The binding site on this copper homeostasis protein CutC homolog from Actinomycetes is built largely from glycine-rich loops, with several arginines and few large hydrophobic side chains. A binder must therefore satisfy exposed backbone and charged groups while burying what nonpolar surface there is.

Target sequence: MTQGAKATLLEVIALGPRDAEHAEEGGADRLELVTDIASDGLTPPDSVVEAVLEATELPVRVMLRDEDSFKPRDLATLKDTAKRLADVGAREFVFGFLTEDGEVDLDACHALADVLPGLKWTFHRAVDHARDVLAAHAALLELGCDTVLTAGHAGGVAAGADLLRKLAVREAGPRVLVGGGLRAEQIPSLREAGLDAFHVGSGVRTAGWDEPVDVAAVRRWAGLLA

Starting minibinder, 83 residues: MSRSGSLRERTLDALEAFLKALGGSDFKYEDAVTDLSFLYEEAVAEGTPESLELAEKIKQAIDNPDPDSPAKAELEQYLRENR

Modelled complex:
């Protein structure tokens, strides 16, 4: 990769090794690996993680989420799972928790991050569901996540554009990874605002989630970011 | 994704799914927006006065996703009048 030429990042959601191969072929820069997309993504089985790591040279961020909510079902078990996945080769992760009151759960996030010392991770779209989304983004400065996945609003990128512009020019914080109902035609204005990392799920699934990632769709999205 | 039905029928179904997804699951919302985006392209390509009206409704929906805005109520009314 040439110096300064690849200032942008395209992350694609993958469910398995075929998706990883197709996303890489299409020109994605990173994967988010999940299972159970109907629950907004849960921790994949060890065998799926291993198969994906073997199938691609791309960075792979593995979801750590054990319940269809923004609270851990069993934080102790989730910590054990994180350690086990790191032992089989996972090096980057995705998680994020809110308290019952809708604030970033710093204690739960620190507890999970503590078993992954020095490893990169994304705080996921739980941030968009906080009681006060802007305050939640400020709270992330207390965490070690290098990336935050956000639409700027629970209702997706179209509703969150104003907050996304504020995040683009902030002085400190994790890299803003834009996702959540993201449409290809929104990319030019978001890039003009200074956003440089984008996350796509269903937009690269032209035949739905039961079929693999569509290479041509990934290529189209990557072309918008070239 | 099923392609049964006319463009109009598929669009009205997708707009209804979009309304149901507002303020809910991120997965259902993203899937609904993706479906509407494909239908928008199809409607623009067809280019009849009827299909362009559908395209405008799709655009109004996906550009105004706030469940608390008047746009939601307007779309609900449109669906009642056109079902």
């Amino acid at each position: 990769m040439t110096q300064g030429a690849k200032a942008t990042l395209l992350e694609v959601i993958a469910l398995g090794p075929r998706d990883a191969e197709h996303a890489e072929e299409g020109g994605a820069d990173r994967l988010e690996l999940v299972t159970d997309i109907a629950s907004d993504g849960l921790t994949p089985p060890d065998s799926v993680v291993e198969a994906v790591l073997e199938a691609t040279e791309l960075p792979v961020r593995v979801m750590l989420r054990d319940e269809d909510s923004f609270k851990p079902r069993d934080l102790a078990t989730l910590k054990d799972t994180a350690k086990r996945l790191a032992d089989v080769g996972a090096r980057e992760f995705v998680f994020g928790f809110l308290t019952e009151d809708g604030e970033v759960d710093l204690d739960a996030c620190h507890a999970l991050a503590d078993v992954l010392p020095g490893l990169k991770w994304t705080f996921h779209r739980a941030v968009d569901h906080a009681r006060d989304v802007l305050a939640a983004h400020a709270a992330l400065l207390e965490l070690g996540c290098d990336t935050v996945l956000t639409a700027g609003h629970a209702g997706g990128v179209a509703a969150g554009a104003d907050l996304l512009r504020k995040l683009a020019v902030r002085e400190a914080g994790p890299r803003v990874l834009v996702g959540g109902g993201l449409r290809a035609e929104q990319i030019p204005s978001l890039r003009e605002a200074g956003l440089d990392a984008f996350h796509v799920g269903s937009g690269v699934r032209t035949a739905g989630w039961d079929e693999p990632v569509d290479v041509a769709a990934v290529r189209r999205w990557a072309g918008l970011l070239a | 994704m099923s392609r049964s039905g006319s463009l109009r029928e598929r669009t009205l179904d997708a707009l209804e799914a979009f309304l149901k997804a507002l303020g809910g699951s991120d997965f259902k919302y993203e899937d609904a927006v993706t479906d509407l985006s494909f239908l928008y392209e199809e409607a623009v390509a067809e280019g009849t006065p009827e299909s362009l009206e559908l395209a405008e409704k799709i655009k109004q929906a996906i550009d105004n996703p706030d469940p608390d805005s008047p746009a939601k109520a307007e779309l609900e009314q449109y669906l009642r009048e056109n079902r």

All structures and binding effects here are computed, and none is measured. Each variant is made from, and compared with, the best design so far, called the parent.

## Variant 1

Changing Ser25 to Asp and Glu30 to Leu is predicted to be deleterious. No reliable binding mode emerges. Leucine cannot reproduce the side-chain hydrogen bonds from Glu30 to the backbone of target Gly201 and Ser202, and Asp25 may repel the target's nearby Asp40.

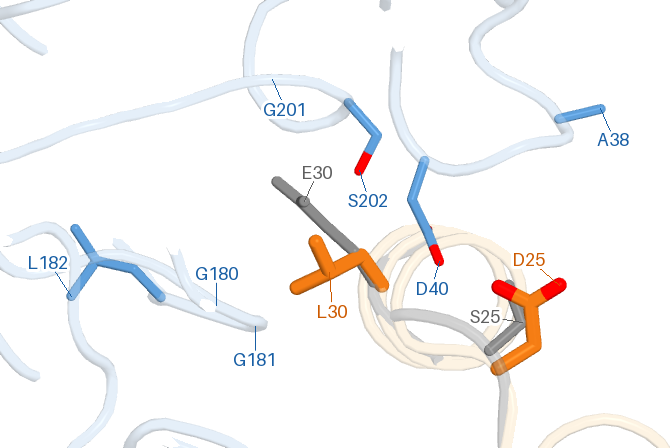
Ser25 to Asp and Glu30 to Leu, overlaid on the parent pose, with old side chains gray, new ones orange and target residues, including Asp40 and Ser202, blue. In every panel, a dashed line is a polar contact in that particular model; the text goes by what most predictions agree on, which may be fewer bonds.

## Variant 2

With Glu30 to Asp and Asp31 to Gln, both in helix 2, the design far outperforms the parent in silico and replaces it. The shorter Asp30 hydrogen-bonds to the target backbone at Gly181 instead of Gly201, and engages both backbone and hydroxyl of Ser202. Gln31 hydrogen-bonds to target Trp209, which Asp31 only grazes. Either edit could drive the gain.

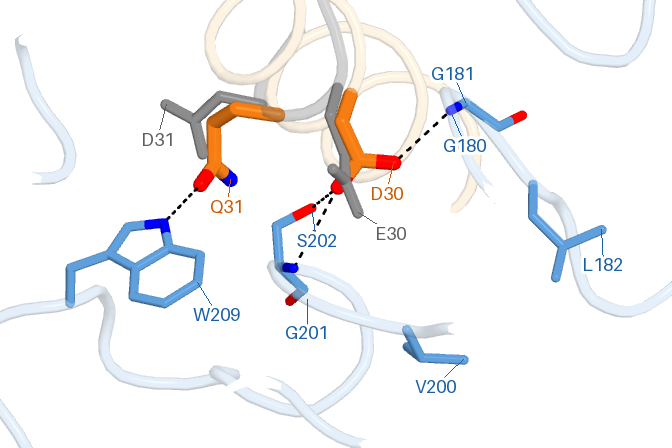
Glu30 to Asp and Asp31 to Gln, beside target Gly181, Ser202 and Trp209.

## Variant 3

Returning Asp30 to Glu while changing Thr34 to Ser is computed to be highly unfavorable. The complex cannot be modelled confidently. Both parent residues hydrogen-bond to target Ser202, so a longer acid and a missing methyl group may together spoil the fit there.

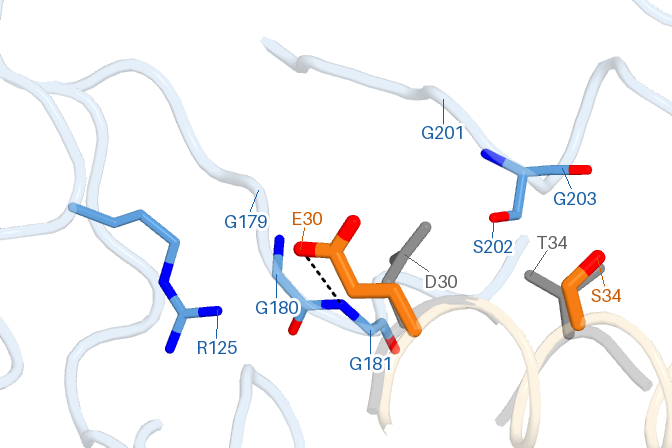
Asp30 to Glu and Thr34 to Ser, near target Gly181 and Ser202.

## Variant 4

Editing Phe27 to Trp and Val33 to Tyr is expected to give a much weaker binder. In the parent, Phe27 rests against target residues including Ile37 and Trp209, and Val33 against Gly181 and Arg183. The larger side chains may not fit, although the variant's placement is uncertain.

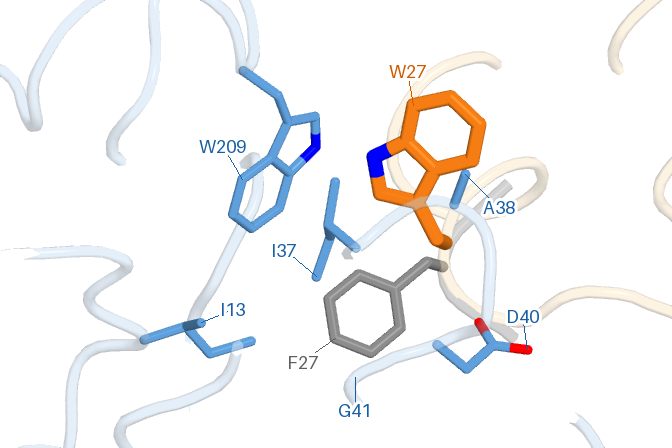
Phe27 to Trp, among target Ile37, Asp40 and Trp209.

## Variant 5

The pairing of Asp26 to Tyr and Gln31 to Asn is predicted to be strongly deleterious, and yields no dependable pose. Tyrosine cannot keep the salt bridge from Asp26 to target Arg125, and asparagine may be too short to reach target Trp209.

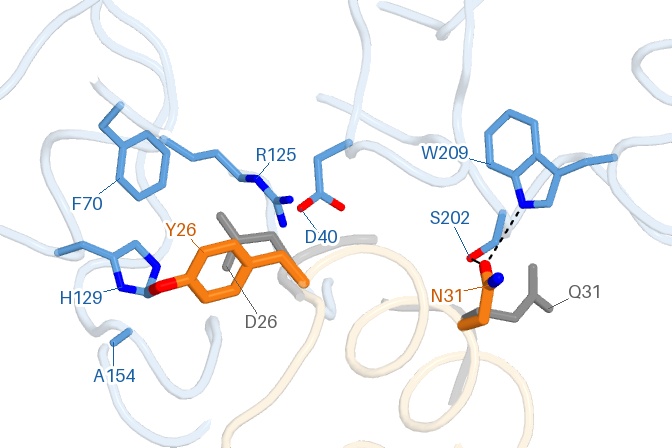
Asp26 to Tyr and Gln31 to Asn, with target Arg125, His129 and Trp209.

## Variant 6

Changing Val33 to Ile and Phe38 to Trp is predicted to be beneficial, and both edits carry forward. Ile33 still lies against target Gly181 and Arg183, while Trp38 keeps the contact with target Thr206 and also reaches Arg220. Burying more surface along helix 2 plausibly explains the gain.

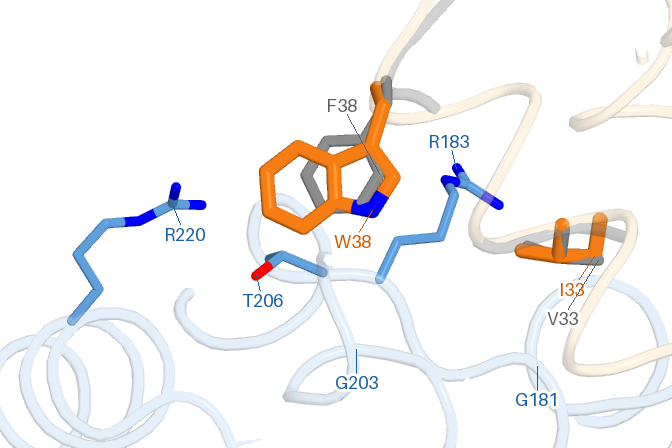
Val33 to Ile and Phe38 to Trp, beside target Arg183, Thr206 and Arg220.

## Variant 7

With Ile33 to Ala and Trp38 to Arg, the design underperforms severely in silico. Its docking is unresolved. Alanine probably gives up packing against target Gly181 and Arg183, and the new arginine would bring positive charge near target Arg220.

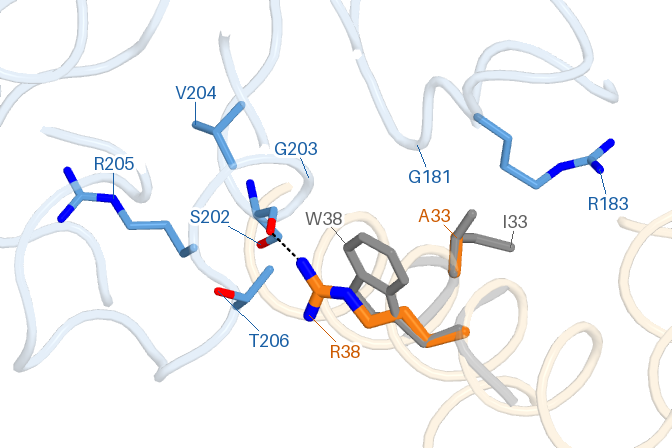
Ile33 to Ala and Trp38 to Arg, near target Gly181, Arg183 and Thr206.

## Variant 8

Editing Phe27 to Ile and Trp38 to His is computed to be very unfavorable. Ile27 retains target Ile37, Asp40 and Trp209 but loses Ala38, and His38 finds no lasting partner. Binder Gln31 also loses its hydrogen bond to target Ser202, and binder Asp63 its salt bridge to Arg183, suggesting that the smaller side chains loosen the wider interface.

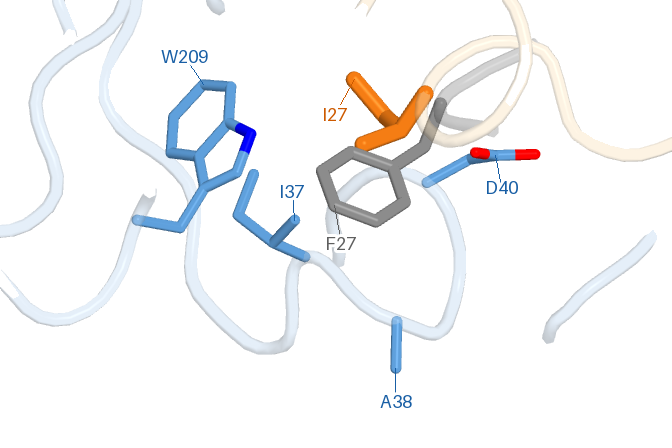
Phe27 to Ile, among target Ile37, Ala38 and Trp209.

## Variant 9

The variant carrying Tyr29 to Lys and Ile62 to Thr is expected to be a much stronger binder, and becomes the parent. Lys29 hydrogen-bonds to the target backbone at Ala154, replacing the tyrosine's contacts with Gly155 and Gly181. In helix 3, Thr62 keeps the packing against target Arg183 and adds a hydrogen bond from its own backbone. The following loop gains contacts, Pro65 with target Gly155 and Asp66 with target His153, so the binder may seat more closely.

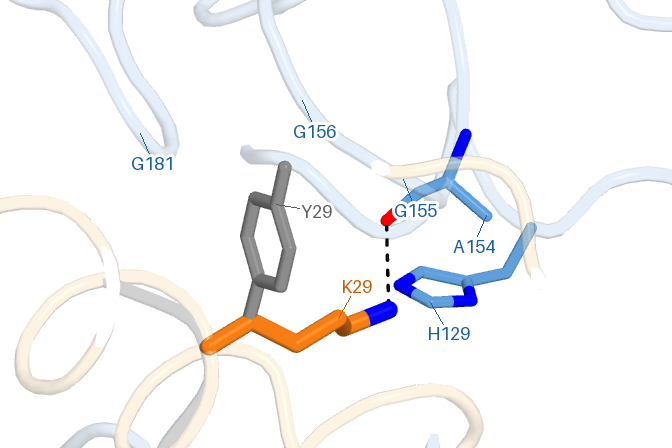
Tyr29 to Lys, beside target Ala154 and Gly155.

## Variant 10

The loop edits Ser25 to His and Pro65 to Tyr are together predicted to be deleterious. His25 gains packing and a hydrogen bond to target Asp68, but Tyr65 loses the proline's contacts with target Ala158 and Ala159. Binder Asp30 picks up a salt bridge to target Arg125, while its side chain and Gln31 release Ser202. The losses apparently outweigh the gains.

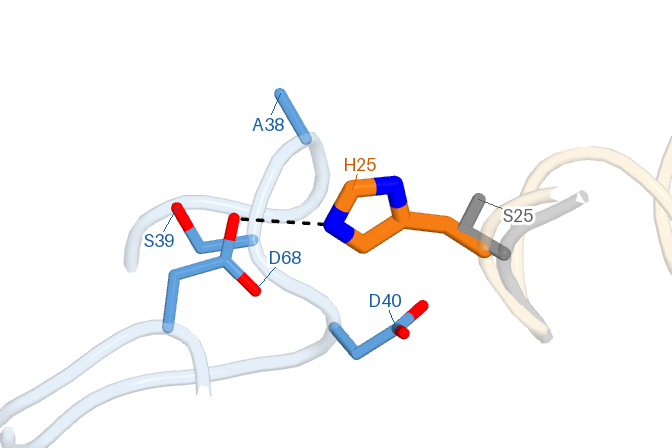
Ser25 to His, near target Ser39, Asp40 and Asp68.

## Variant 11

Changing Lys29 to Leu and Asp30 to Pro is computed to be highly unfavorable. No convincing complex is obtained. Neither new side chain can hydrogen-bond to the target backbone at Ala154, Gly181 or Ser202, and proline may also distort helix 2.

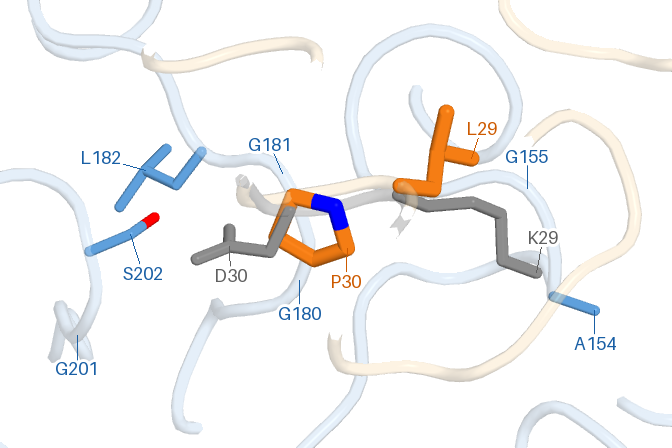
Lys29 to Leu and Asp30 to Pro, with target Ala154, Gly181 and Ser202.

## Variant 12

With Phe27 to Leu and Asp30 to Ile, the design underperforms by a wide margin in silico. Its pose is undetermined, but the likely costs are the aromatic ring against target Ile37 and Trp209 and the carboxylate that binds target Gly181 and Ser202.

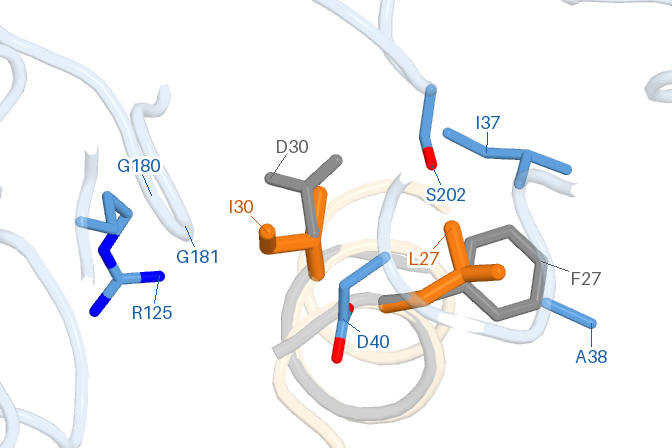
Phe27 to Leu and Asp30 to Ile, overlaid on the parent pose near target Ile37, Gly181 and Ser202.

## Variant 13

Editing Asp26 to Tyr and Phe27 to Tyr is expected to give a weaker binder. Tyr27 preserves the phenylalanine's contacts. Tyr26 leans on target Arg125 and bonds through its backbone to Asp40, but lacks the aspartate's salt bridge and its hydrogen bond to target His129, making position 26 the likelier cause.

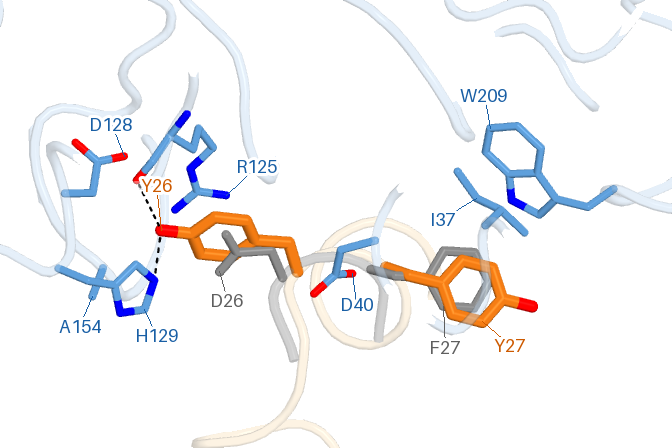
Asp26 to Tyr and Phe27 to Tyr, with target Arg125, His129 and Trp209.

## Variant 14

The combination of Asp26 to Lys and Asp30 to Thr is predicted to be strongly deleterious. The binder cannot be placed reliably. Lys26 would face target Arg125 with a like charge, and threonine probably cannot match the aspartate's hydrogen bonds to target Gly181 and Ser202.

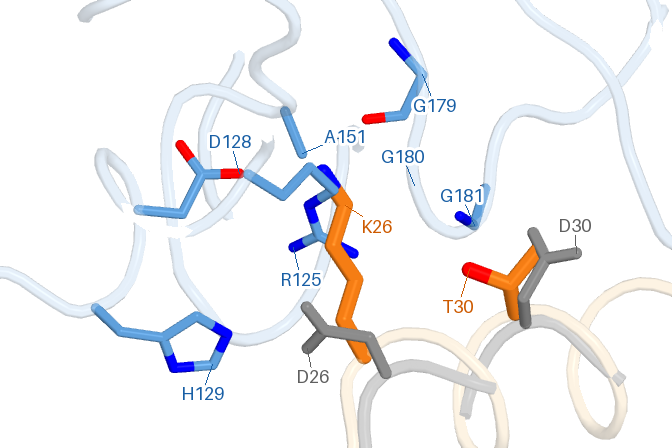
Asp26 to Lys and Asp30 to Thr, overlaid on the parent pose near target Arg125, His129 and Gly181.

## Variant 15

Changing Ser37 to Tyr and Asp63 to Trp is computed to be very unfavorable. Whereas Ser37 only brushes target Arg183, Tyr37 lies along Arg183, Ala184 and Glu185 and hydrogen-bonds to the Glu185 backbone. However, Trp63 forfeits the salt bridge to Arg183 without a stable replacement, and binder Asp30 and Gln31 lose hydrogen bonds to target Ser202. New Asp30 contacts, including a salt bridge to target Arg125, apparently do not compensate.

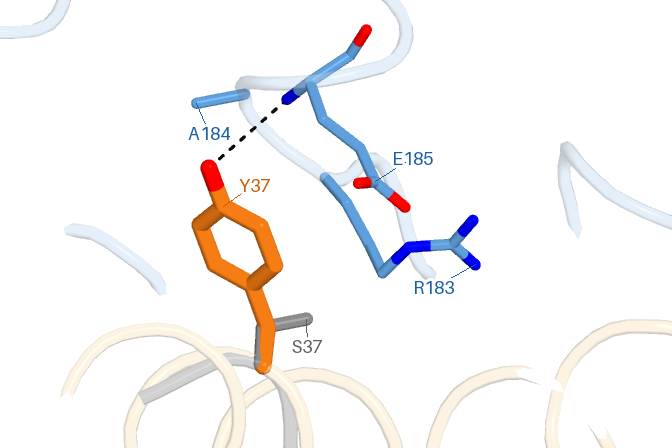
Ser37 to Tyr, beside target Arg183, Ala184 and Glu185.

## Final design

Variant 9 is the best overall and far outperforms the starting design in silico. It carries Lys29, Asp30, Gln31, Ile33, Trp38 and Thr62. These edits enter in pairs, so their individual contributions remain unresolved.

Final sequence: MSRSGSLRERTLDALEAFLKALGGSDFKKDQAITDLSWLYEEAVAEGTPESLELAEKIKQATDNPDPDSPAKAELEQYLRENR

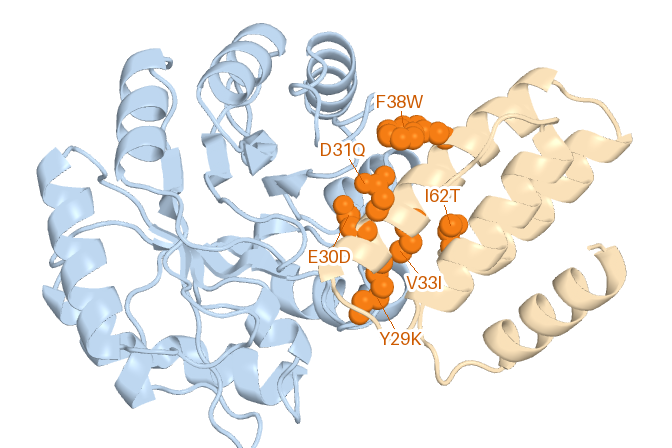
The final complex, with the target pale blue, the binder pale orange and side chains that differ from the start as orange spheres.

The predictions favor a polar center on helix 2: a short acid at position 30 for target Gly181 and Ser202, an acid at 26 for Arg125 and His129, glutamine at 31 for Ser202 and Trp209, and lysine at 29 for the Ala154 backbone. Binder Phe27, Ile33, Thr34, Trp38 and Pro65 supply the surrounding packing. Binder Thr62 and Asp63 hold target Arg183, and binder Glu41 pairs with target Arg220.

The predictions disfavor variants that replace the acids at binder positions 26, 30 or 63, shrink the packing side chains, or add bulky rings at the expense of existing polar contacts.